The binder covers a patch of helices, short strands and loops on a DUF559 domain-containing protein from Devosia sp. Root635. It is a nanobody of 126 residues, with three variable loops (CDR1, CDR2 and CDR3) on a supporting framework. Every structure and every change in binding described here is computed, not measured.

Target sequence: MRRQPTEAESKLWLLLRDRRFVNHKFRRQVPIGPYIADFACYASKLIVEADGSQHIESQRDIVRDAELARRGFRLLRLRNDHIFTRPDDILEAIWTALHTSETQ

Starting nanobody: QVQLQESGGGLVAAGGSLRLSCAASGNISGIYFMGWYRQAPGKERELVASILSDGSIYYADSVKGRFTISRDNAKNTVYLAMASLKPEDTAVYYCAALKYRPLPPVSVELLTQMYWGQGTQVTVSS

In silico complex, binder last:
């Protein structure tokens, strides 16, 4: 069930611990229904995940994404290369997602 | 905001057919998933069928071979053709949509919360 985090996931966790997010508690390896999210903030219903540039299993991902969304979560996928090379931009993207209202 | 309007529900005898429609309106750019969920009394909503912007289609095992999802892009409408209906298909059927929202300055997608229609009742009598 649990796997070792990739280098990108480890770096992303450090970024999620930035002082600007002190009021948004992220947890690692969060069970949500039948799935495990890399990182989730329950209060904001936001999942954050490190994402490789190409995914051979994209069709499987849509079933997972729909189930997470059905449970009320939004999902932010962050490119692995940007996590290492553009960390300030990653921090800004996470901050924007946390402060974006999605209403119908 | 995305508004979803279902139609086509009703009462039908076992073995019969119905066709549900769901029209999307409002801020519909970026919708990449549209689908049908159903909720029977005392159960959680379950995904029945979906269609992606690239045309990929999913069906739950319980409806494969009996239900067909299709889309009319000009009308921003998805359909669920339901055939060989069984009493177990009795439920409120909800249209649902997901859209993405690009976030500068990085090329990422924020998948929004799911948008829901109001639901339409399908009742299959034995």
């Amino acid at each position: 069930m649990r796997r070792q985090p990739t280098e990108a996931e480890s770096k992303l966790w450090l970024l999620l611990r930035d002082r600007r997010f002190v009021n948004h508690k992220f947890r690692r390896q969060v069970p949500i229904g039948p799935y495990i999210a890399d990182f989730a903030c329950y209060a904001s219903k936001l999942i954050v995940e490190a994402d490789g540039s190409q995914h051979i299993e994209s069709q499987r991902d849509i079933v997972r994404d729909a189930e997470l969304a059905r449970r009320g979560f939004r999902l932010l996928r962050l490119r692995n290369d940007h996590i290492f090379t553009r960390p300030d931009d990653i921090l800004e993207a996470i901050w924007t997602a946390l402060h974006t209202s999605e209403t119908q | 905001q995305v508004q979803l309007q279902e139609s086509g529900g009703g009462l039908v005898a076992a073995g019969g057919s119905l066709r549900l429609s769901c029209a999307a309106s409002g801020n519909i750019s970026g919708i990449y998933f549209m689908g049908w969920y159903r909720q029977a009394p005392g159960k959680e909503r379950e995904l029945v069928a979906s269609i992606l912007s690239d045309g990929s289609i999913y069906y739950a095992d319980s409806v494969k071979g009996r239900f067909t999802i299709s889309r009319d892009n000009a009308k921003n409408t998805v359909y669920l053709a339901m055939a060989s209906l069984k009493p177990e298909d009795t439920a409120v059927y909800y249209c649902a949509a997901l859209k993405y929202r690009p976030l500068p300055p990085v090329s990422v997608e924020l998948l929004t919360q799911m948008y829901w229609g109001q639901g339409t009742q399908v009742t299959v009598s034995s």

Residues are numbered sequentially along each chain, not by an antibody scheme, and mutations always belong to the binder. At the outset, CDR1 and CDR2 rest on the target helix carrying I62, V63 and A66. CDR3 reaches from that helix across the target strand at L75 to L78 and onto the helix at D89 to A97. Each variant is built on, and compared with, the best design so far.

Does the variant with L98N, V108L and L111V retain, exceed or fall short of the starting design's predicted binding? It falls far short. All three sites are in CDR3. L98 lay against the target's A66 and A69, whereas polar N98 only grazes A69. The shorter V111 keeps the backbone hydrogen bond to target L75 but loses D65, and L108 still meets target L76 and L78. Thinner nonpolar packing is a plausible cause, though no mutation is isolated.

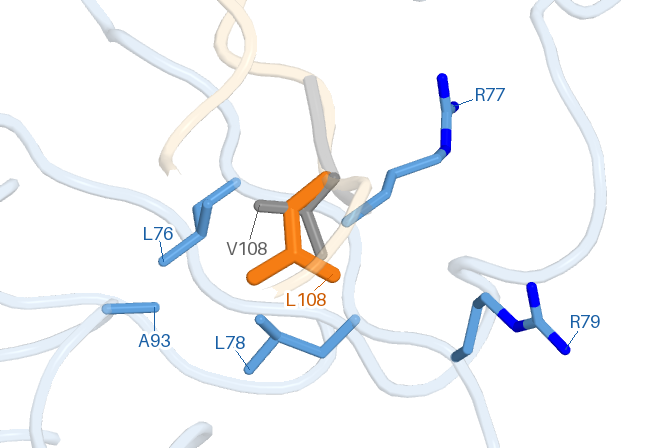
V108L near target L76 and L78, with the old side chain gray, the new one orange and target residues blue. The close-ups each come from a single predicted structure, whose polar contacts are dashed; the discussion ignores those that don't recur across predictions.

Do F33W and L98I reduce how well the binder is expected to hold the target? No, the modelled hold becomes firmer, and both are carried forward. In CDR1, W33 keeps the target's A66 but gives up I62, while I98 keeps only A69. Both remain hydrophobic, which suits these exposed alanines, but the contacts alone do not explain the gain.

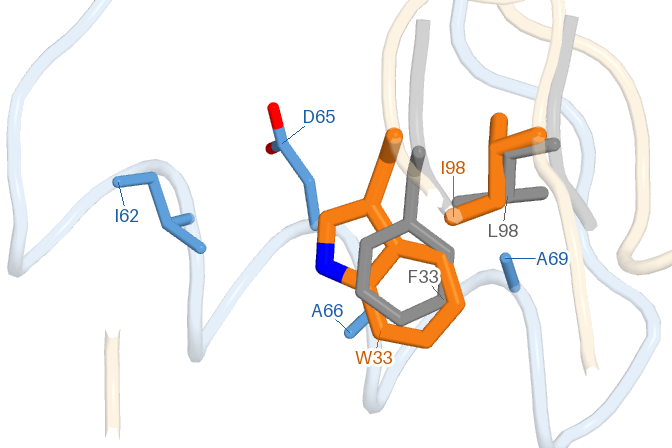
F33W and L98I beside target I62, A66 and A69.

How do L52F, D54N and T112L rate: better binder, worse or equivalent? Far worse, by prediction. In CDR2, F52 stays on the target's I62, and N54 scarcely reaches Q59. In CDR3, residue 112 leaves target E102 for D65 and L75, the partners binder L111 has in the starting design. The pose shifts, and binder V108 and L110 lose target L78 and L76, suggesting that the loop slips along the strand.

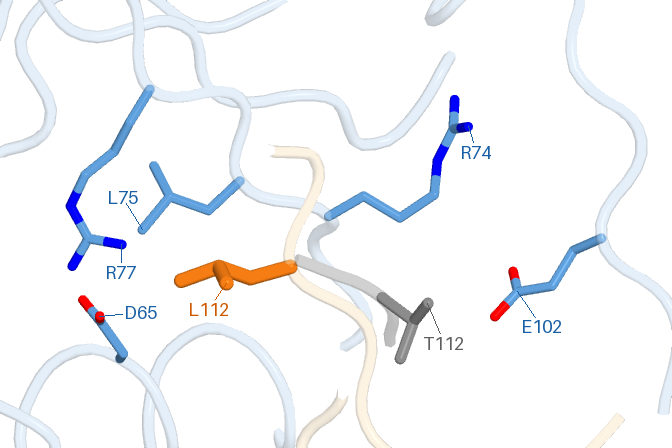
T112L with target D65, L75 and E102.

Do S56Y, R101K and L103V make this a weaker binder? No, predicted binding is about unchanged, and they are not kept. Y56 in CDR2 adds packing on the target's Q59 and I62. In CDR3, K101 preserves the salt bridge to target E102 but loses T100, and V103 keeps target A93 while trading L76 and A97 for T96. Gains and losses may cancel.

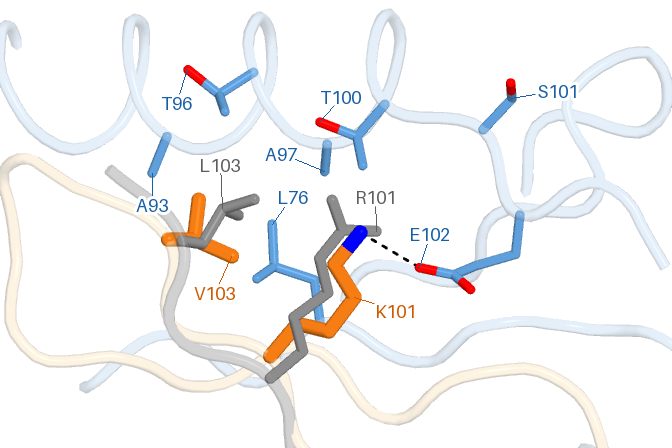
L103V and R101K near target A93, T96 and E102.

Does a variant with S56T and Q113T match, exceed or trail the best design so far? It exceeds it in predicted binding, and both are kept. T56, like the serine, only brushes the target's I62. In CDR3, T113 adds target F73 to the existing G72 contact, perhaps because a short, branched side chain sits closer to this loop. Binder W33 also gains packing on target I62 and a hydrogen bond to its backbone.

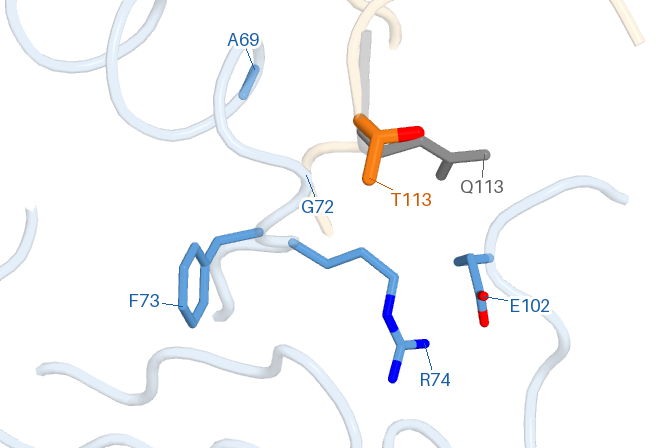
Q113T beside target G72 and F73.

Is the hold on the target reduced by I57T and T112G? No, the computed hold is much the same, and neither is adopted. Residue 57 in CDR2 goes from grazing the target's I62 to hydrogen bonding with Q59 through its own backbone. Residue 112 makes only glancing contact either way. The hydrogen bonds from binder Y32 to target D65 and binder W33 to target I62 disappear without a net penalty.

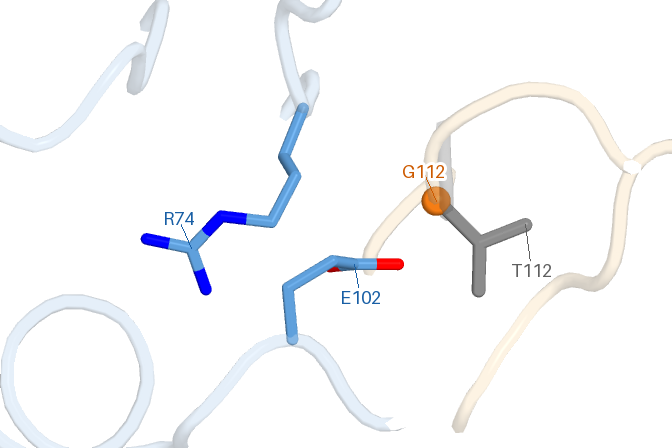
T112G near target R74 and E102.

Are E109Y and T112G better, worse or equivalent? Equivalent in the prediction, so the design stays as it is. Whether glutamate or tyrosine, CDR3 residue 109 hardly touches the target's L75, L76 and R77. Both positions seem to lie at the margin, where side-chain chemistry matters little.

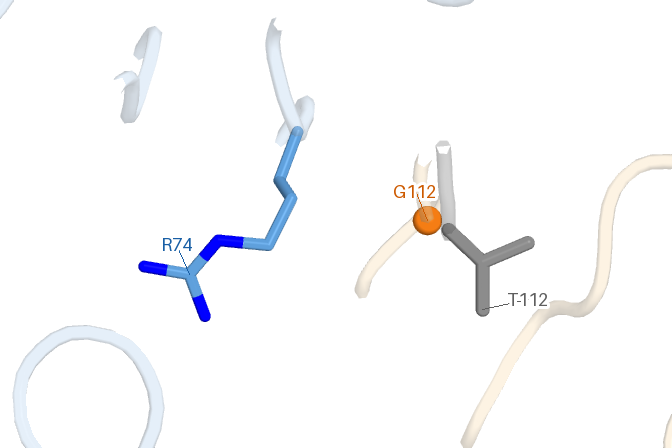
T112G beside target R74.

Do P105S and T112G weaken binding? Yes, it is predicted to be weaker. P105 in CDR3 rests its ring on the target's D89 and E92, and serine exchanges this for a backbone hydrogen bond to R86. Since T112G is tolerated in other pairings, the likelier cause is losing proline, which both supplies packing and stiffens the loop.

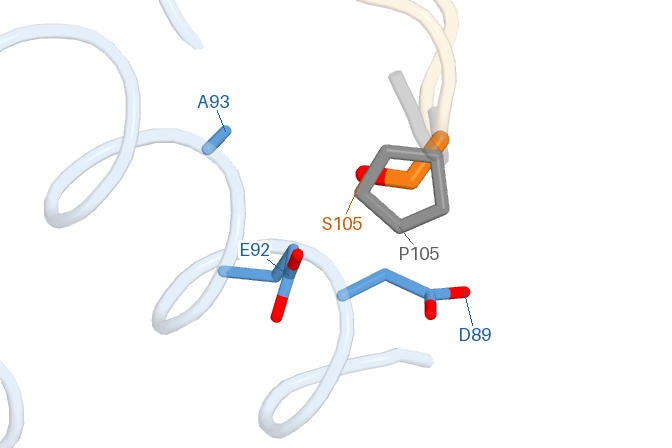
P105S with target D89, E92 and A93.

With R101E and M114T, is binding retained, exceeded or diminished? Predicted binding drops sharply. R101 lay on the target's T100 and hydrogen bonded to the backbone of S101, while glutamate finds no lasting partner and may be repelled by target E102. M114, late in CDR3, covered target A66, A69 and R70, all of which the short threonine abandons as the pose shifts. Either loss could matter.

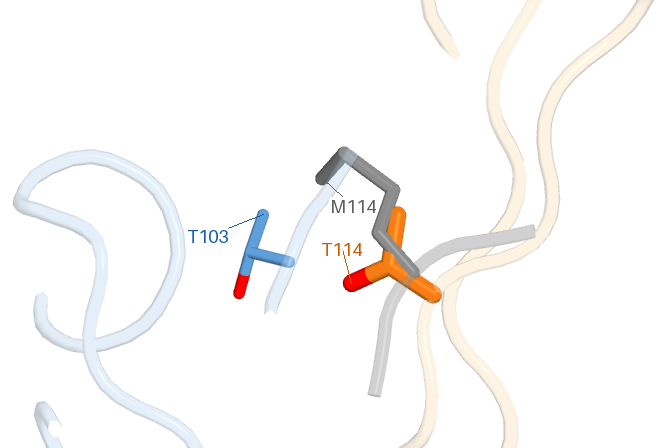
M114T near target T103, with the old binder laid onto the new pose.

Might V106F and V108I loosen the binder's hold? Yes, the modelled hold is greatly reduced. V106 sat against the target's R86 and D89, but phenylalanine settles nowhere. I108 moves from target L76 and L78 to R79 and H82, and binder L110 loses target L76 and A97. This stretch of CDR3 may have little room for larger side chains.

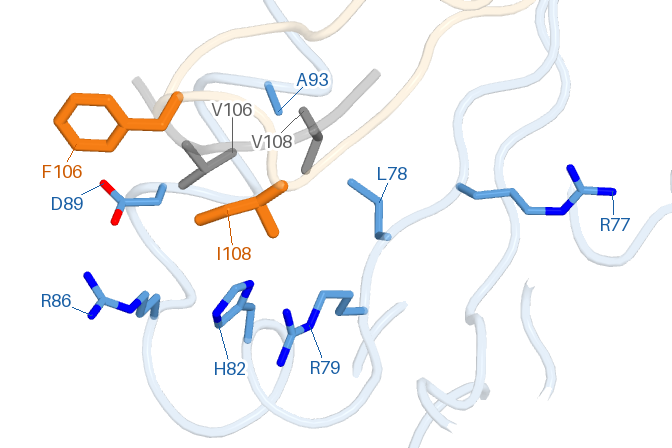
V106F and V108I near target L78, R79, H82, R86 and D89.

Do L52E and P104L give a better, worse or equivalent binder? A far worse one, as computed. E52 still meets the target's I62, but now sets a charge against a hydrophobic side chain. In CDR3, P104 only skimmed target A93 and T96, and leucine makes no stable contact, so this proline may matter more for loop shape than for packing.

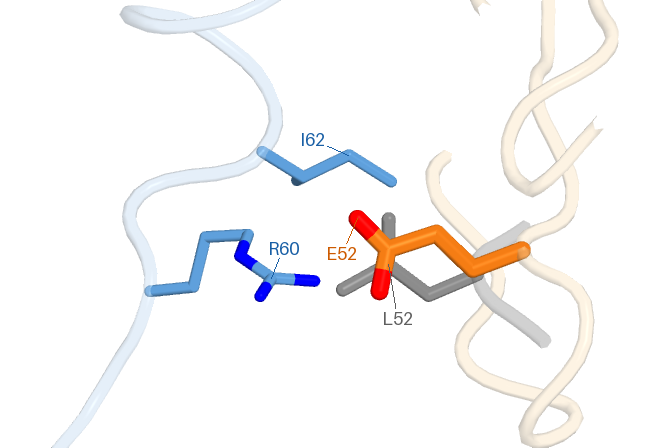
L52E near target R60 and I62.

Is the binder weaker with Y58D and L110P? Yes, far weaker by prediction, and no reliable pose emerges. Y58 in CDR2 covered the target's I62 and V63, and L110 in CDR3 covered R74, L76 and A97. Aspartate is a poor match for the first patch, and proline may distort the backbone where it pairs with the target strand. Without a pose, both ideas remain conjecture.

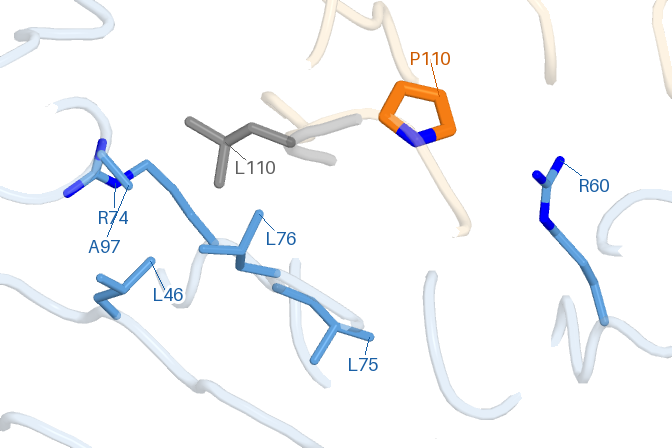
L110P with target R74, L76 and A97.

Does the S50L and R101D variant keep pace with the best design so far, pass it or fall behind? It falls far behind in predicted binding. S50 in CDR2 grazed the target's I62, and leucine has no steady partner. D101 loses the arginine's contacts with target T100 and S101. As with R101E, an acid near target E102 is suspect, although S50L may contribute.

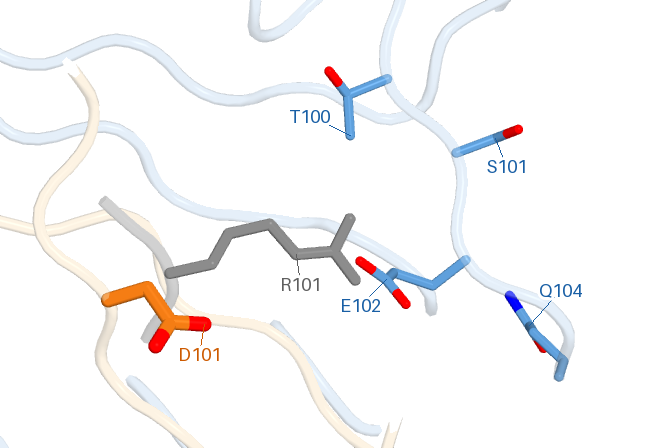
R101D near target T100, S101 and E102.

Do Y58W and T112G cost the binder any of its hold? No, the expected hold is essentially unaffected, and they are set aside. W58 covers the target's I62 and V63 just as tyrosine does, and G112 remains peripheral. The larger ring finds no new partner.

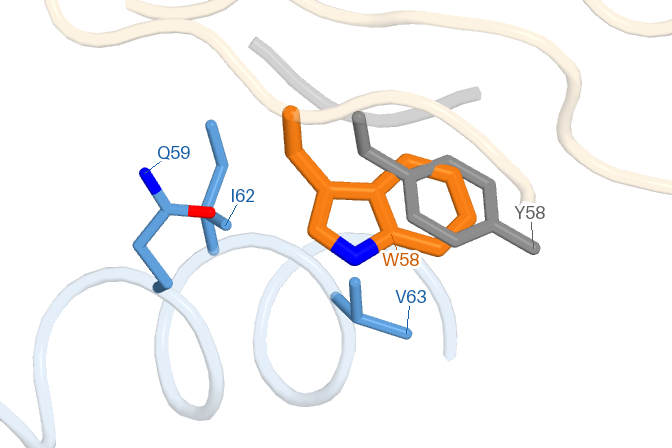
Y58W with target Q59, I62 and V63.

Better, worse or equivalent: what follows from R101L and L110I? Predicted binding is equivalent, and neither is kept. I110 stays on the target's R74 and L76 but loses A97. L101 makes no lasting contact, so the arginine looks dispensable. The earlier declines with acids at 101 may therefore reflect negative charge or the accompanying mutations.

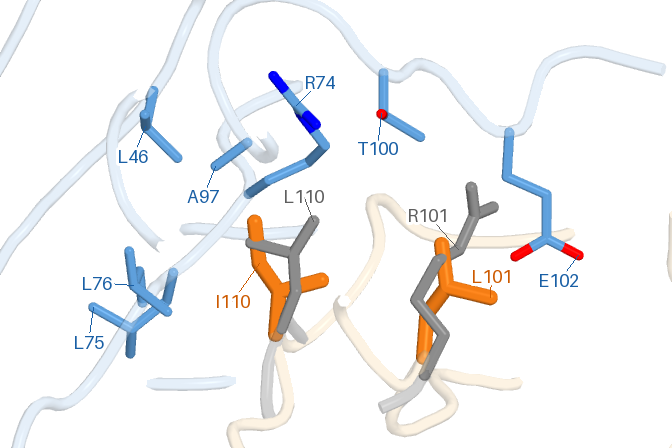
R101L and L110I near target R74, L76, A97 and T100.

Do L52F and L103Y make binding weaker? Yes, the prediction is far weaker. F52 remains on the target's I62, but binder Y58 loses that residue and binder W33 loses its hydrogen bond to it. Y103 moves from target A97 to A93 and T96, partners that valine used without net harm. Both variants containing L52F fare badly, hinting at crowding around target I62, though neither isolates it.

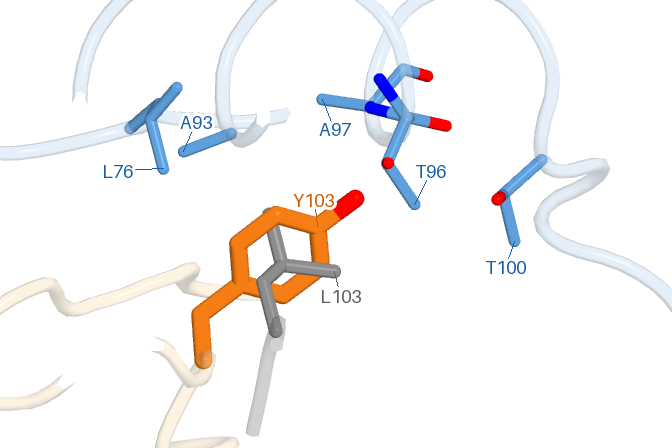
L103Y with target A93, T96 and A97.

Is binding retained, exceeded or lowered with S50H and I51L? It is lowered in the prediction. In CDR2, H50 only brushes the target's I62 and V63, and L51 loses the isoleucine's faint contact with I62. Binder Y32 and W33 lose their hydrogen bonds, and W33 its packing on target I62. The mutations may disturb their neighbors, but those hydrogen bonds also vanish in neutral variants, so the cause is uncertain.

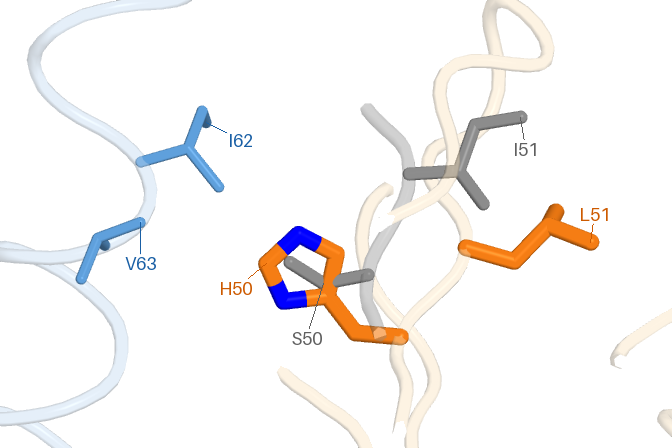
S50H and I51L near target I62 and V63.

Would P104L and L110K reduce the hold on the target? Yes, the computed hold is much reduced. L104 gains packing on the target's D89, E92 and A93, but K110 gives up the leucine's close fit on R74, L76 and A97, and the pose shifts. Lysine probably suits poorly a site with nonpolar residues and an arginine, and losing the proline may also reshape CDR3.

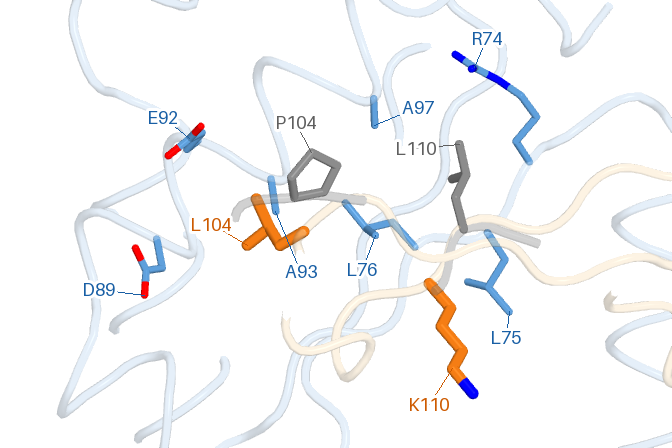
P104L and L110K near target R74, L76, D89, E92 and A97.

Do L52T, D54S and Y58S yield a better, worse or equivalent binder? A better one by prediction, and all three are kept. T52 stays on the target's I62 and adds a hydrogen bond to E57, as does S54, where aspartate had no steady partner. Binder S58 keeps target I62, while framework L47 picks up target V63 and binder T56 gains target E57 and S58. Small hydroxyl side chains and the removal of an acid plausibly let CDR2 approach target E57, though the three share the credit.

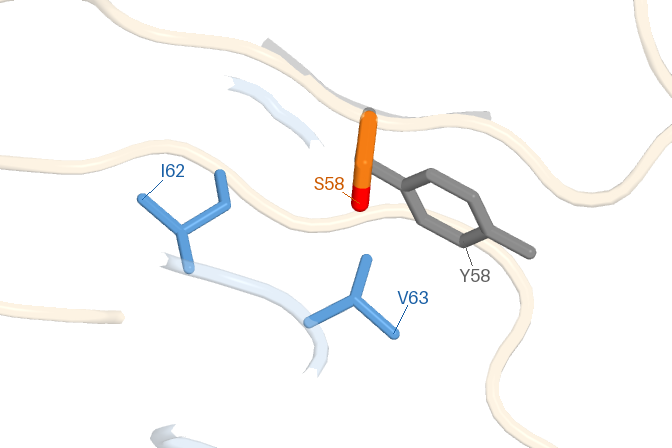
Y58S with target I62 and V63.

This variant is the best overall. It carries F33W, L52T, D54S, S56T, Y58S, L98I and Q113T, has a confidently modelled interface, and is predicted to bind far better than the starting design.

Final nanobody: QVQLQESGGGLVAAGGSLRLSCAASGNISGIYWMGWYRQAPGKERELVASITSSGTISYADSVKGRFTISRDNAKNTVYLAMASLKPEDTAVYYCAAIKYRPLPPVSVELLTTMYWGQGTQVTVSS

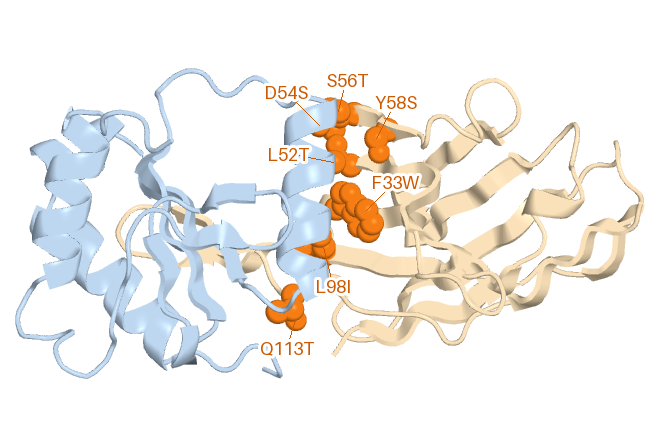
The final complex, with the target pale blue, the binder pale orange and the side chains that differ from the start as orange spheres.

The predictions favor a binder that grips the target's I62 to R70 helix and neighboring strand together. On the helix, they favor binder W33 and hydrophobic I98 and M114 over target A66 and A69, with framework Y37 and W116 against target R70. Near target E57 and I62, they favor small hydroxyl side chains at binder 52, 54, 56 and 58. Along the strand, they favor aliphatic residues at binder 108, 110 and 111, including the backbone pairing with target L75, and threonine at 113 beside target G72 and F73. Binder P104, P105 and V106 seem best preserved, whereas 109 and 112 tolerate tyrosine and glycine respectively.

Because mutations come in groups, the cautions are inferences. The predictions disfavor acids at binder 52, 58 and 101, larger side chains at 50, 52, 106 and 108, proline or lysine at 110, and small polar replacements at 98 and 114.